User: The target is Transglycosylase SLT domain-containing protein, from Chromatiales bacterium.
Target sequence: MPDAYRTVSSYHAVPARILYSIALTETQKRLSDGTVRPWPWTLNIAGQGRYFDSRDAMQQAALSAIRDGETNIDIGLMQINIQYHLHRSFSLIDLMRPEDNLNIAAEILHDEYRRCHGDWWCAVGAYHSPTPSRAQRYIDKVRRWYDQVL
Starting binder sequence: GIDKALDELIEAIKKGTFLSEEQKKKYIELQEKNKNDPGKARVFVKLVEYELREYYGPDALNTKKAPSKESAEVAEKLAKVTKEVNALEKALQ

Predicted starting complex, target first:
Amino acid sequence: MPDAYRTVSSYHAVPARILYSIALTETQKRLSDGTVRPWPWTLNIAGQGRYFDSRDAMQQAALSAIRDGETNIDIGLMQINIQYHLHRSFSLIDLMRPEDNLNIAAEILHDEYRRCHGDWWCAVGAYHSPTPSRAQRYIDKVRRWYDQVL
Amino acid sequence: GIDKALDELIEAIKKGTFLSEEQKKKYIELQEKNKNDPGKARVFVKLVEYELREYYGPDALNTKKAPSKESAEVAEKLAKVTKEVNALEKALQ
Repeated sequence: MPDAYRTVSSYHAVPARILYSIALTETQKRLSDGTVRPWPWTLNIAGQGRYFDSRDAMQQAALSAIRDGETNIDIGLMQINIQYHLHRSFSLIDLMRPEDNLNIAAEILHDEYRRCHGDWWCAVGAYHSPTPSRAQRYIDKVRRWYDQVL
Repeated sequence: GIDKALDELIEAIKKGTFLSEEQKKKYIELQEKNKNDPGKARVFVKLVEYELREYYGPDALNTKKAPSKESAEVAEKLAKVTKEVNALEKALQ
């Protein structure tokens, strides 16, 4: 896994392997060379997912949707929802930076860990949804990636 | 509350020059849809912050080093909406 996940995980006291597995679950993209990695230029706008070739392209699409009144938007590497988590970012633009996006995701995950009374897999489910069936499906997806990373 | 703070922000926007008349009309309509919704109000605040920074530059929200009287007034109204949203969200915990 890239060193950024280890650095961010250490800073926020979250498991690096879990954080990376969430990134893969949220934004995995198969590249032309056959490798699969989390893709930082990813949006979900009102349930419709899109990959972009650049930060600028993603930013313009997100701003266009926000200017039209859409607030159900998941942004970037870790799919941070702006309606619920924008208070964690200094600005709309900072949230789109991969490092800032990853730090905010780790902060969210740690908050859910505390709400889950020290249960990381409960926290993983809560990262995605408060609905038990959706949370469990998400846990199962993240655990499949987690098992592949050794 | 949030709606009163949003109304004050909209009045500052109407008087301002940092948005076109078309943008002003659009954002006034969005505010009507955002009443009593703290998440939507926060997104709107961050959008207006973005527009103000695009027009006045990185110091647009700095009330001590404001690039203009307009930017200082709008930044103050933005902060007031944020304060009201934060207060409501804390009360609901």
All structures and binding outcomes here come from computation, not from experiment, so read each one as a prediction.
In the first round the binder takes Leu47Trp and Glu51Val together. In the third helix, Leu47 rests on the target's Ile66 and Arg67, and Glu51 forms a salt bridge with that same Arg67. If we swap in this double variant, does the binder hold onto the target any differently?

Advisor: Yes, it is predicted to lose hold, by a large margin. The model no longer settles on a reliable way of docking, so there are no new contacts to read. Valine carries no charge and cannot pair with the target's Arg67, which probably hurts, but the bulky tryptophan arrives at the same time and the blame can't be divided. The starting design stays as the parent, the best design so far.

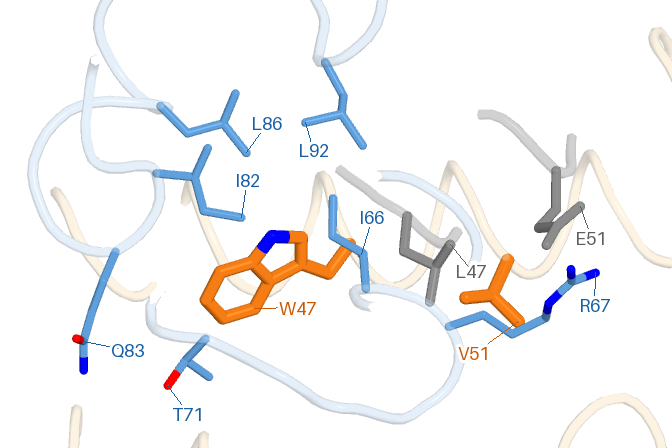
Leu47Trp beside target residues Ile66, Arg67 and Leu92, with the old side chain in gray, the new one in orange and the target in blue. The close-ups each come from a single predicted structure, whose polar contacts are dashed; some don't hold up in repeat predictions, and the text doesn't count them.

User: Now Leu47Tyr alone, on the same parent. Leu47 still touches the target's Ile66 and Arg67. With respect to the target, is this variant predicted to be an improvement on the running best?

Advisor: No, it is a predicted step backward, and a plain one. Tyr47 actually reaches more of the target, touching Leu63 and Leu92 as well as Ile66 and Arg67. But the salt bridge between the binder's Glu51 and the target's Arg67 disappears. A likely reading is that the larger side chain costs more by disturbing that charge pair than it earns in added contact. The parent is unchanged.

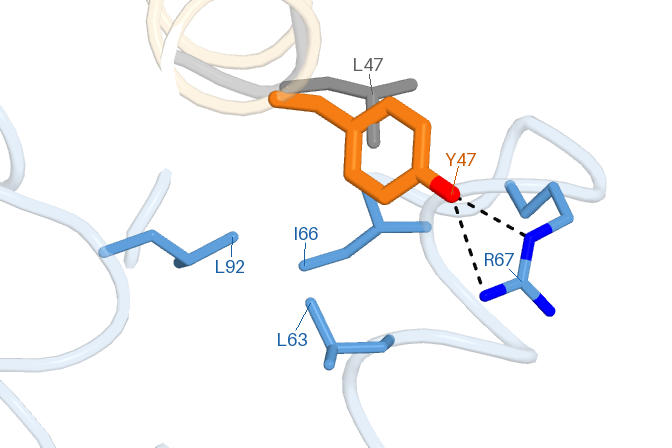
Leu47Tyr with target residues Leu63, Ile66, Arg67 and Leu92.

User: Next come Arg42Phe and Arg53Pro, both in helix 3. Arg42 lies against the target's His87, and Arg53 against its Phe90. Does the pair strengthen how the binder holds onto the target?

Advisor: No, binding is predicted to get much weaker, and the docked arrangement can't be trusted. Proline fits poorly inside a helix, so Arg53Pro may well disrupt the one that carries most of the contacts. That is an inference, and Arg42Phe could share the blame. The parent stays.

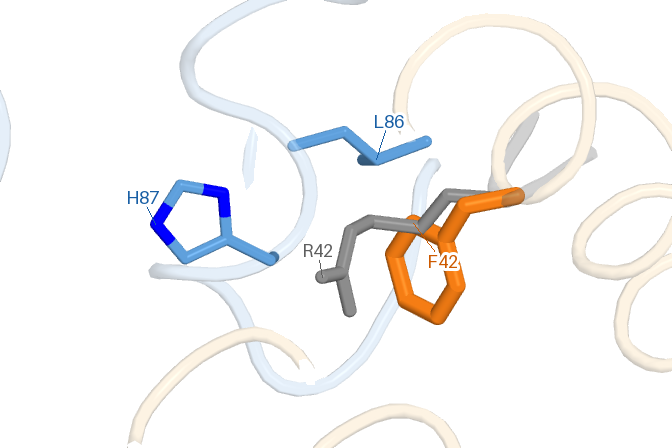
Arg42Phe near target residues Leu86 and His87.

User: Arg42 changes again, this time as Arg42Asn, together with Leu47Val. In the parent, Arg42 touches the target's His87, while Leu47 covers Ile66 and Arg67. Is binding to the target preserved in this variant?

Advisor: No, it's sharply reduced in the prediction, again without a dependable pose. Both new side chains are smaller than the ones they replace, so each probably covers less of the target. The round can't say which loss matters more. The parent remains the starting design.

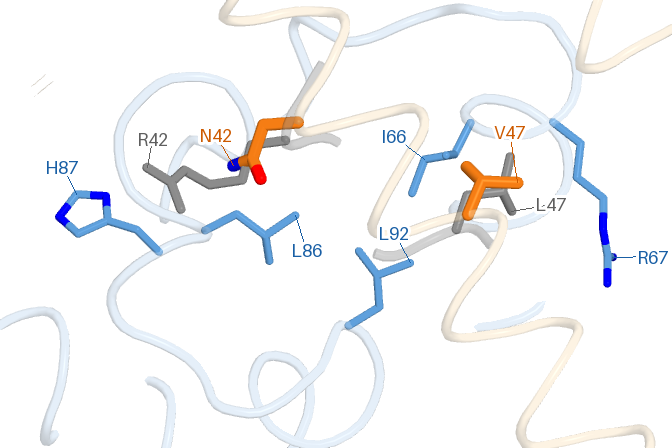
Arg42Asn and Leu47Val, laid onto the earlier design's pose, near target residues Ile66, Arg67, Leu86, His87 and Leu92.

User: Ala41Leu is next. Ala41 sits in helix 3 but makes no lasting contact with the target. If we swap it in, does the binder hold on any differently?

Advisor: Yes, it is predicted to hold on better. Leu41 doesn't touch the target either, and the binder's Lys26 even loses its packing against the target's Asp68, though their salt bridge remains. The contacts therefore don't explain the gain. Leucine is larger and greasier than alanine, so it may steady the binder itself, but that is a guess. Leu41 is carried forward in the new parent.

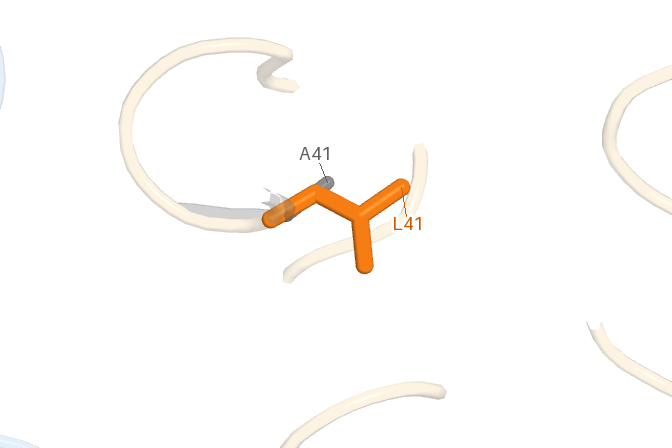
Ala41Leu, with no target residue close enough to be drawn.

User: On that parent, consider Glu76Lys, in helix 4, where the glutamate doesn't meet the target. Is the variant predicted to improve on the running best?

Advisor: No, the two are predicted to be roughly equal. Lys76 finds no target contact either. Reversing a charge this far from the interface seems to matter little, and the parent keeps its Glu76.

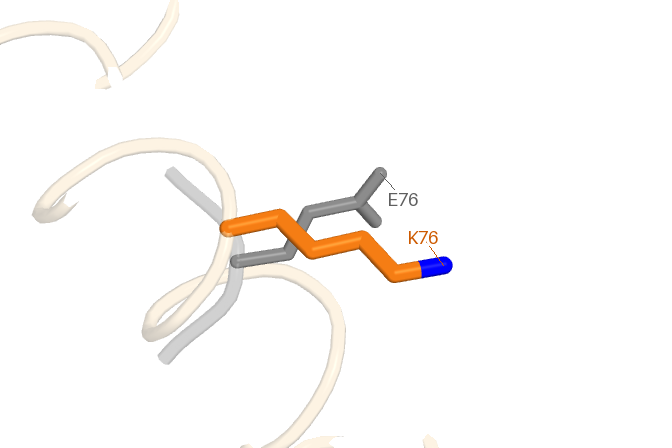
Glu76Lys, with no target residue nearby to draw.

User: What if Glu76Lys is joined by Thr17Lys? Thr17 is in a loop and, like Glu76, makes no steady contact with the target. Does the pair strengthen the hold?

Advisor: No, predicted binding stays roughly where it was. Neither lysine reaches the target, so two added positive charges away from the interface bring no visible benefit. The parent is kept.

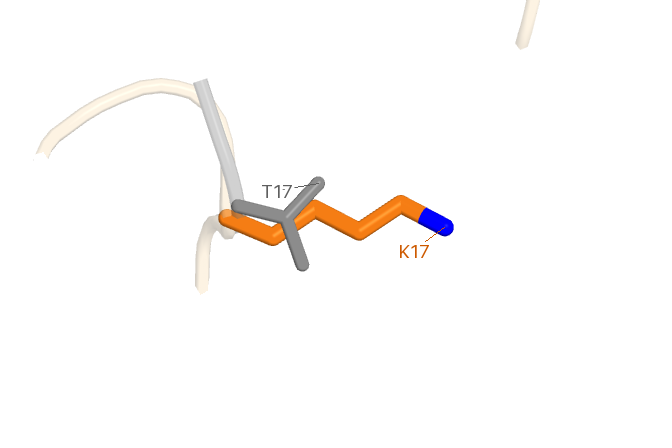
Thr17Lys, with no target residue in range.

User: Ala75Gly is also in helix 4, at a position that doesn't touch the target. Is binding preserved?

Advisor: Yes, essentially preserved, according to the model. Glycine usually makes a helix more flexible, but no clear cost appears here, and Gly75 makes no target contact. The parent doesn't change.

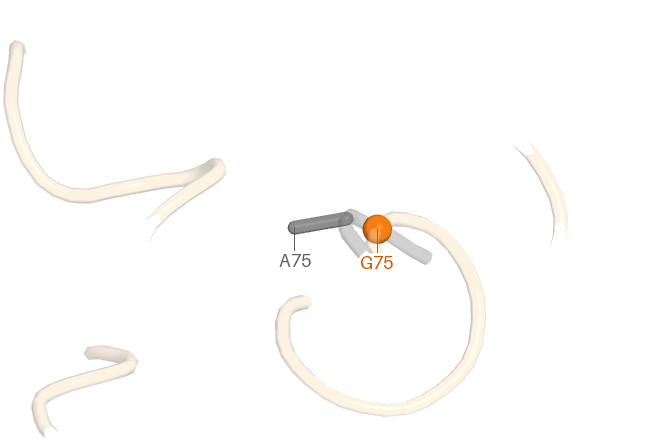
Ala75Gly, with no target residue close by.

User: Back to helix 3, with Val43Ile and Glu51Gln together. Val43 packs against the target's Thr71 and Ile82, and Glu51 holds its salt bridge with Arg67. Does the binder hold on any differently with both?

Advisor: Yes, it is predicted to lose hold badly, and no trustworthy pose comes out. Glutamine is close to glutamate in size but has no charge, so it can't keep the salt bridge with the target's Arg67. That is the likelier problem, though this round doesn't separate the two replacements. The parent stands.

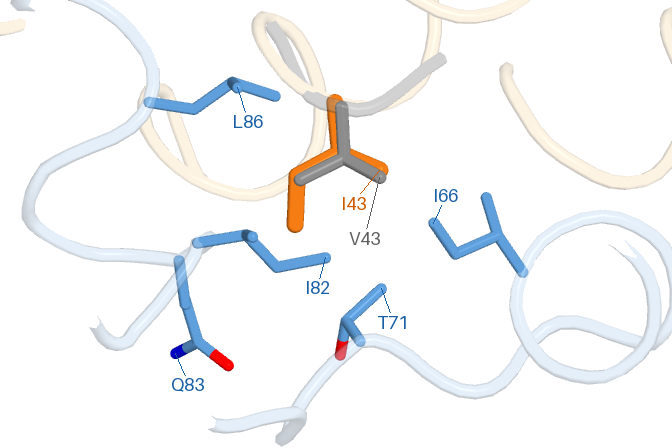
Val43Ile with target residues Ile66, Thr71, Ile82, Gln83 and Leu86.

User: Now Gln23Arg with Lys40Leu. Gln23, in helix 2, has no steady target contact; Lys40, in helix 3, packs on the target's Thr71 and Gln83. Is the double variant predicted to be an improvement on the parent?

Advisor: No, it is a large predicted step backward, this time with contacts to inspect. Leu40 still covers Thr71 and Gln83. Arg23 lands against the target's Arg67, placing two positive charges close together, which probably repels. The binder's Tyr27 gains contact with Arg67, but Leu30 lets go of Gly69 and Val43 of Thr71. The parent is retained.

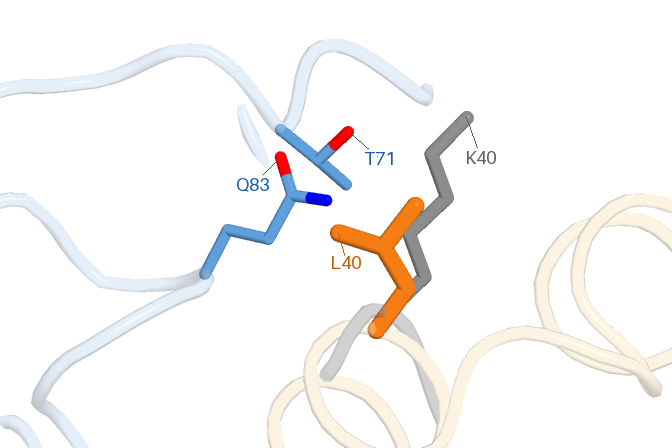
Lys40Leu with target residues Thr71 and Gln83.

User: Two more helix 2 replacements arrive together: Glu22Lys and Gln31Met. Neither old residue steadily touches the target. Does the pair strengthen how the binder holds on?

Advisor: Yes, it is predicted to strengthen binding. The new side chains don't touch the target themselves, but their neighbours shift. Lys26 packs on the target's Asp68 again while giving up its salt bridge there, Tyr27 now meets Arg67, and Val43 adds Ile66. Why the pair causes this isn't clear, and neither replacement can claim the gain alone. Both join Leu41 in the new parent.

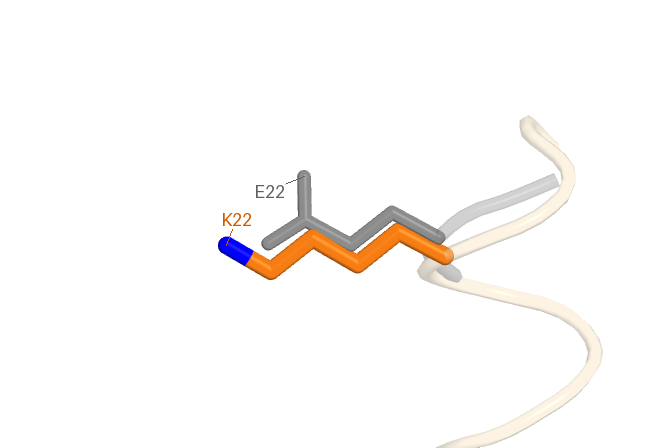
Glu22Lys, with no target residue close enough to be drawn.

User: On the new parent, take Phe44Tyr and Glu51Asn. Phe44 packs on the target's Ile66, Gly69 and Thr71, and Glu51 is salt-bridged to Arg67. Is binding preserved?

Advisor: No, it's strongly reduced in the prediction. Tyr44 keeps all three of its contacts and adds hydrogen bonds to the target's backbone at Ile66 and Gly69. Asn51, shorter and uncharged, touches nothing steadily, and Lys26 loses its packing on Asp68. The missing salt bridge is a reasonable suspect, since the new hydrogen bonds don't make up the loss, but the two replacements came together. The parent holds.

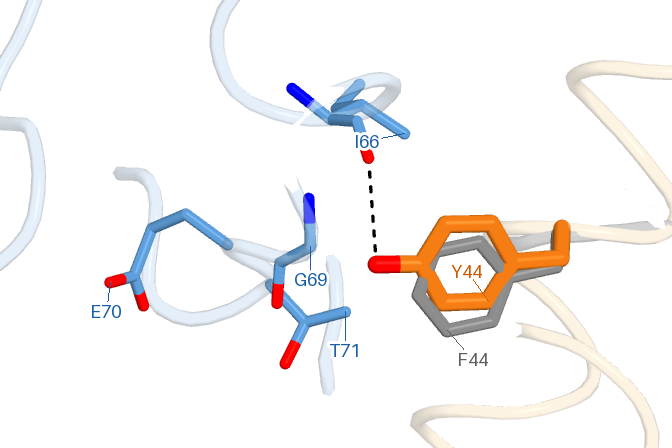
Phe44Tyr with target residues Ile66, Gly69, Glu70 and Thr71.

User: Val43Ile returns, now by itself. Val43 currently packs on the target's Ile66, Thr71 and Ile82. If we swap it in, does the hold change?

Advisor: Not really; it is predicted to be about the same. Ile43 keeps those contacts and adds Gln83 and Leu86, while the binder's Lys46 picks up Ser91. Extra contact from one more carbon doesn't show up as a gain. It also hints that Gln51 did most of the harm in the earlier pairing, although that round used an older parent. Val43 stays.

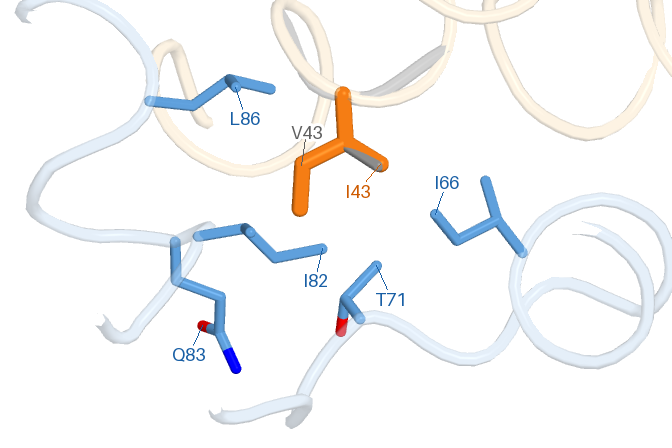
Val43Ile, on the later parent, with target residues Ile66, Thr71, Ile82, Gln83 and Leu86.

User: Arg53Gln comes with Ala87Lys. Arg53 only grazes the target's Phe90 and Ser91, and Ala87, in helix 4, doesn't touch the target. Is this predicted to improve on the running best?

Advisor: No, it is roughly equal in the prediction. Gln53 loses even that light touch, and Lys87 finds no partner on the target. A contact so slight probably had little to give. The parent is unchanged.

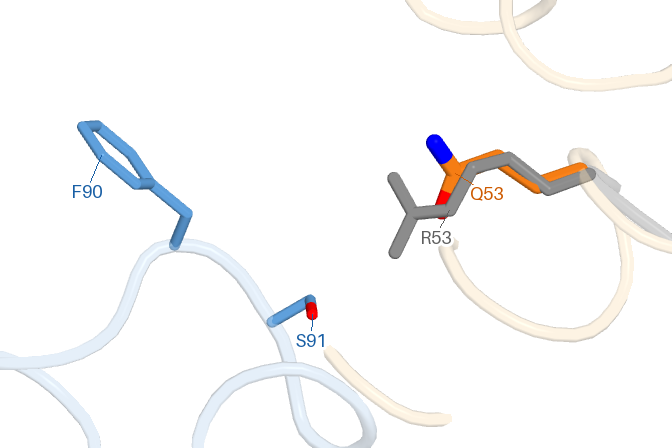
Arg53Gln near target residues Phe90 and Ser91.

User: Next, two tryptophans: Phe44Trp and Glu51Trp. Phe44 packs on the target's Ile66, Gly69 and Thr71, and Glu51 pairs with Arg67. Does this strengthen the hold?

Advisor: No, binding is predicted to become far weaker, with no believable docked pose. Trp44 is bulkier than phenylalanine and may not fit, while Trp51 removes the negative charge facing the target's Arg67. Either could be responsible. The parent carries on.

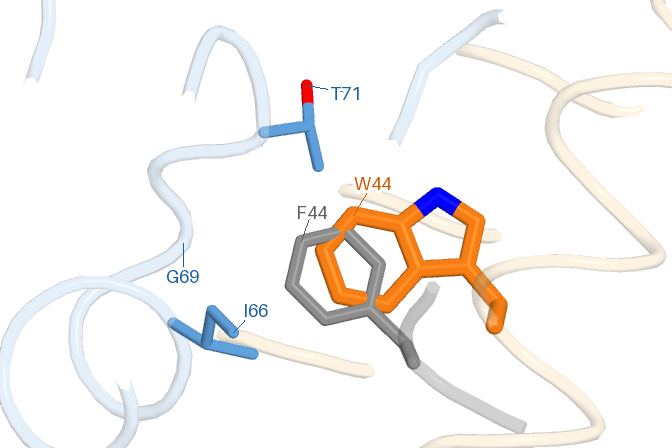
Phe44Trp with target residues Ile66, Gly69 and Thr71.

User: Arg53Leu, alone. The arginine has only that faint contact with the target's Phe90 and Ser91. Is binding preserved?

Advisor: Yes, essentially preserved, as far as the model can tell. Leu53 makes no steady target contact, so neither the charge nor the length of Arg53 seems important here. The parent keeps its arginine.

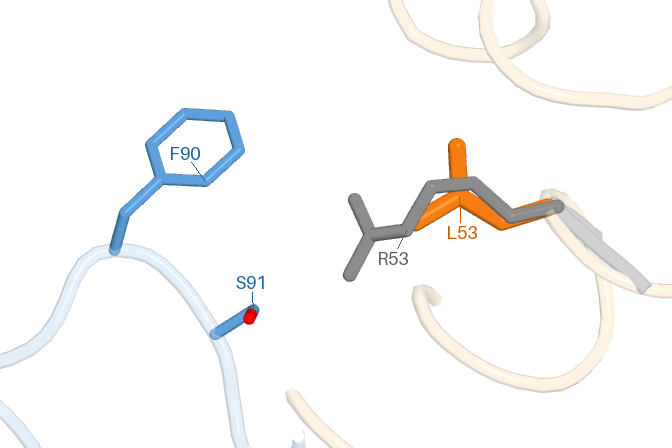
Arg53Leu near target residues Phe90 and Ser91.

User: And Leu30Asp? Leu30, in helix 2, packs on the target's Gly69. Does the binder hold on any differently?

Advisor: Not really; predicted binding is about the same. Asp30 only brushes Gly69, but the binder's Lys26 gains a hydrogen bond to the target's backbone at Asp68, which may offset the loss. Leu30 stays in the parent.

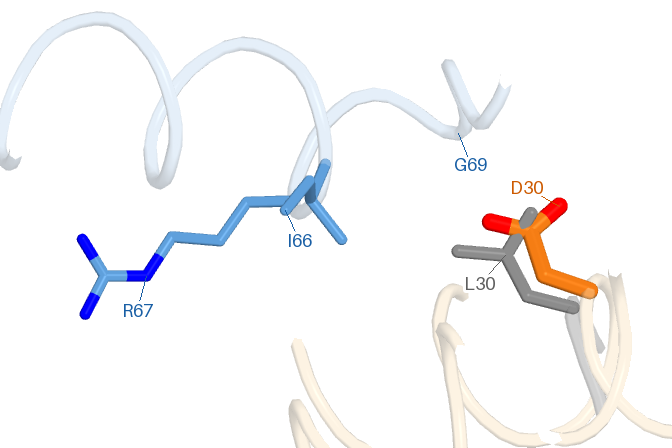
Leu30Asp with target residues Ile66, Arg67 and Gly69.

User: Which design is the overall best, then?

Advisor: The parent that carries Ala41Leu, Glu22Lys and Gln31Met. It is predicted to bind far better than the starting design.
Final binder sequence: GIDKALDELIEAIKKGTFLSEKQKKKYIELMEKNKNDPGKLRVFVKLVEYELREYYGPDALNTKKAPSKESAEVAEKLAKVTKEVNALEKALQ

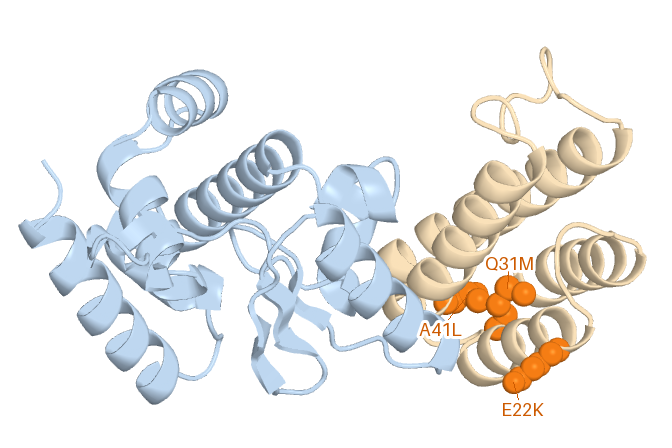
The whole final complex, with the target in pale blue, the binder in pale orange and the side chains that differ from the start as orange spheres.

User: So what does this target want from a binder?

Advisor: The predictions favor a third helix that sets greasy side chains against the target's Ile66, Thr71 and Ile82, with a negative charge facing Arg67.

At position 47, keep leucine. Tyrosine alone is predicted to be worse, and tryptophan and valine both appear in pairs that fail. At 51, keep glutamate: valine, glutamine, asparagine and tryptophan all sit in pairs with large predicted losses. None was tried alone, but losing the charge opposite Arg67 is the common thread. At 44, phenylalanine is the safe choice, since tyrosine and tryptophan were tried only alongside changes at 51. At 43, valine and isoleucine look interchangeable.

Arg42, against Leu86 and His87, is best left alone, with the caution that its replacements were tested only in failing pairs. Lys46 and Tyr50 also contact the target, around Leu86, Leu92, Leu63 and Ile93, but were never varied.

Position 53 tolerates glutamine or leucine; proline there came in a failing pair and is a risk in any helix. Position 30 accepts even aspartate. Avoid adding positive charge near Arg67, as Arg23 does, though Lys40Leu shares that result. Lys26 suits the neighbourhood of the acidic Asp68.

Finally, look beyond direct contacts. Leu41 helps without touching the target, and so does the pair Lys22 and Met31, for reasons the contacts don't settle. The changes tried at 17, 75, 76 and 87 make little predicted difference.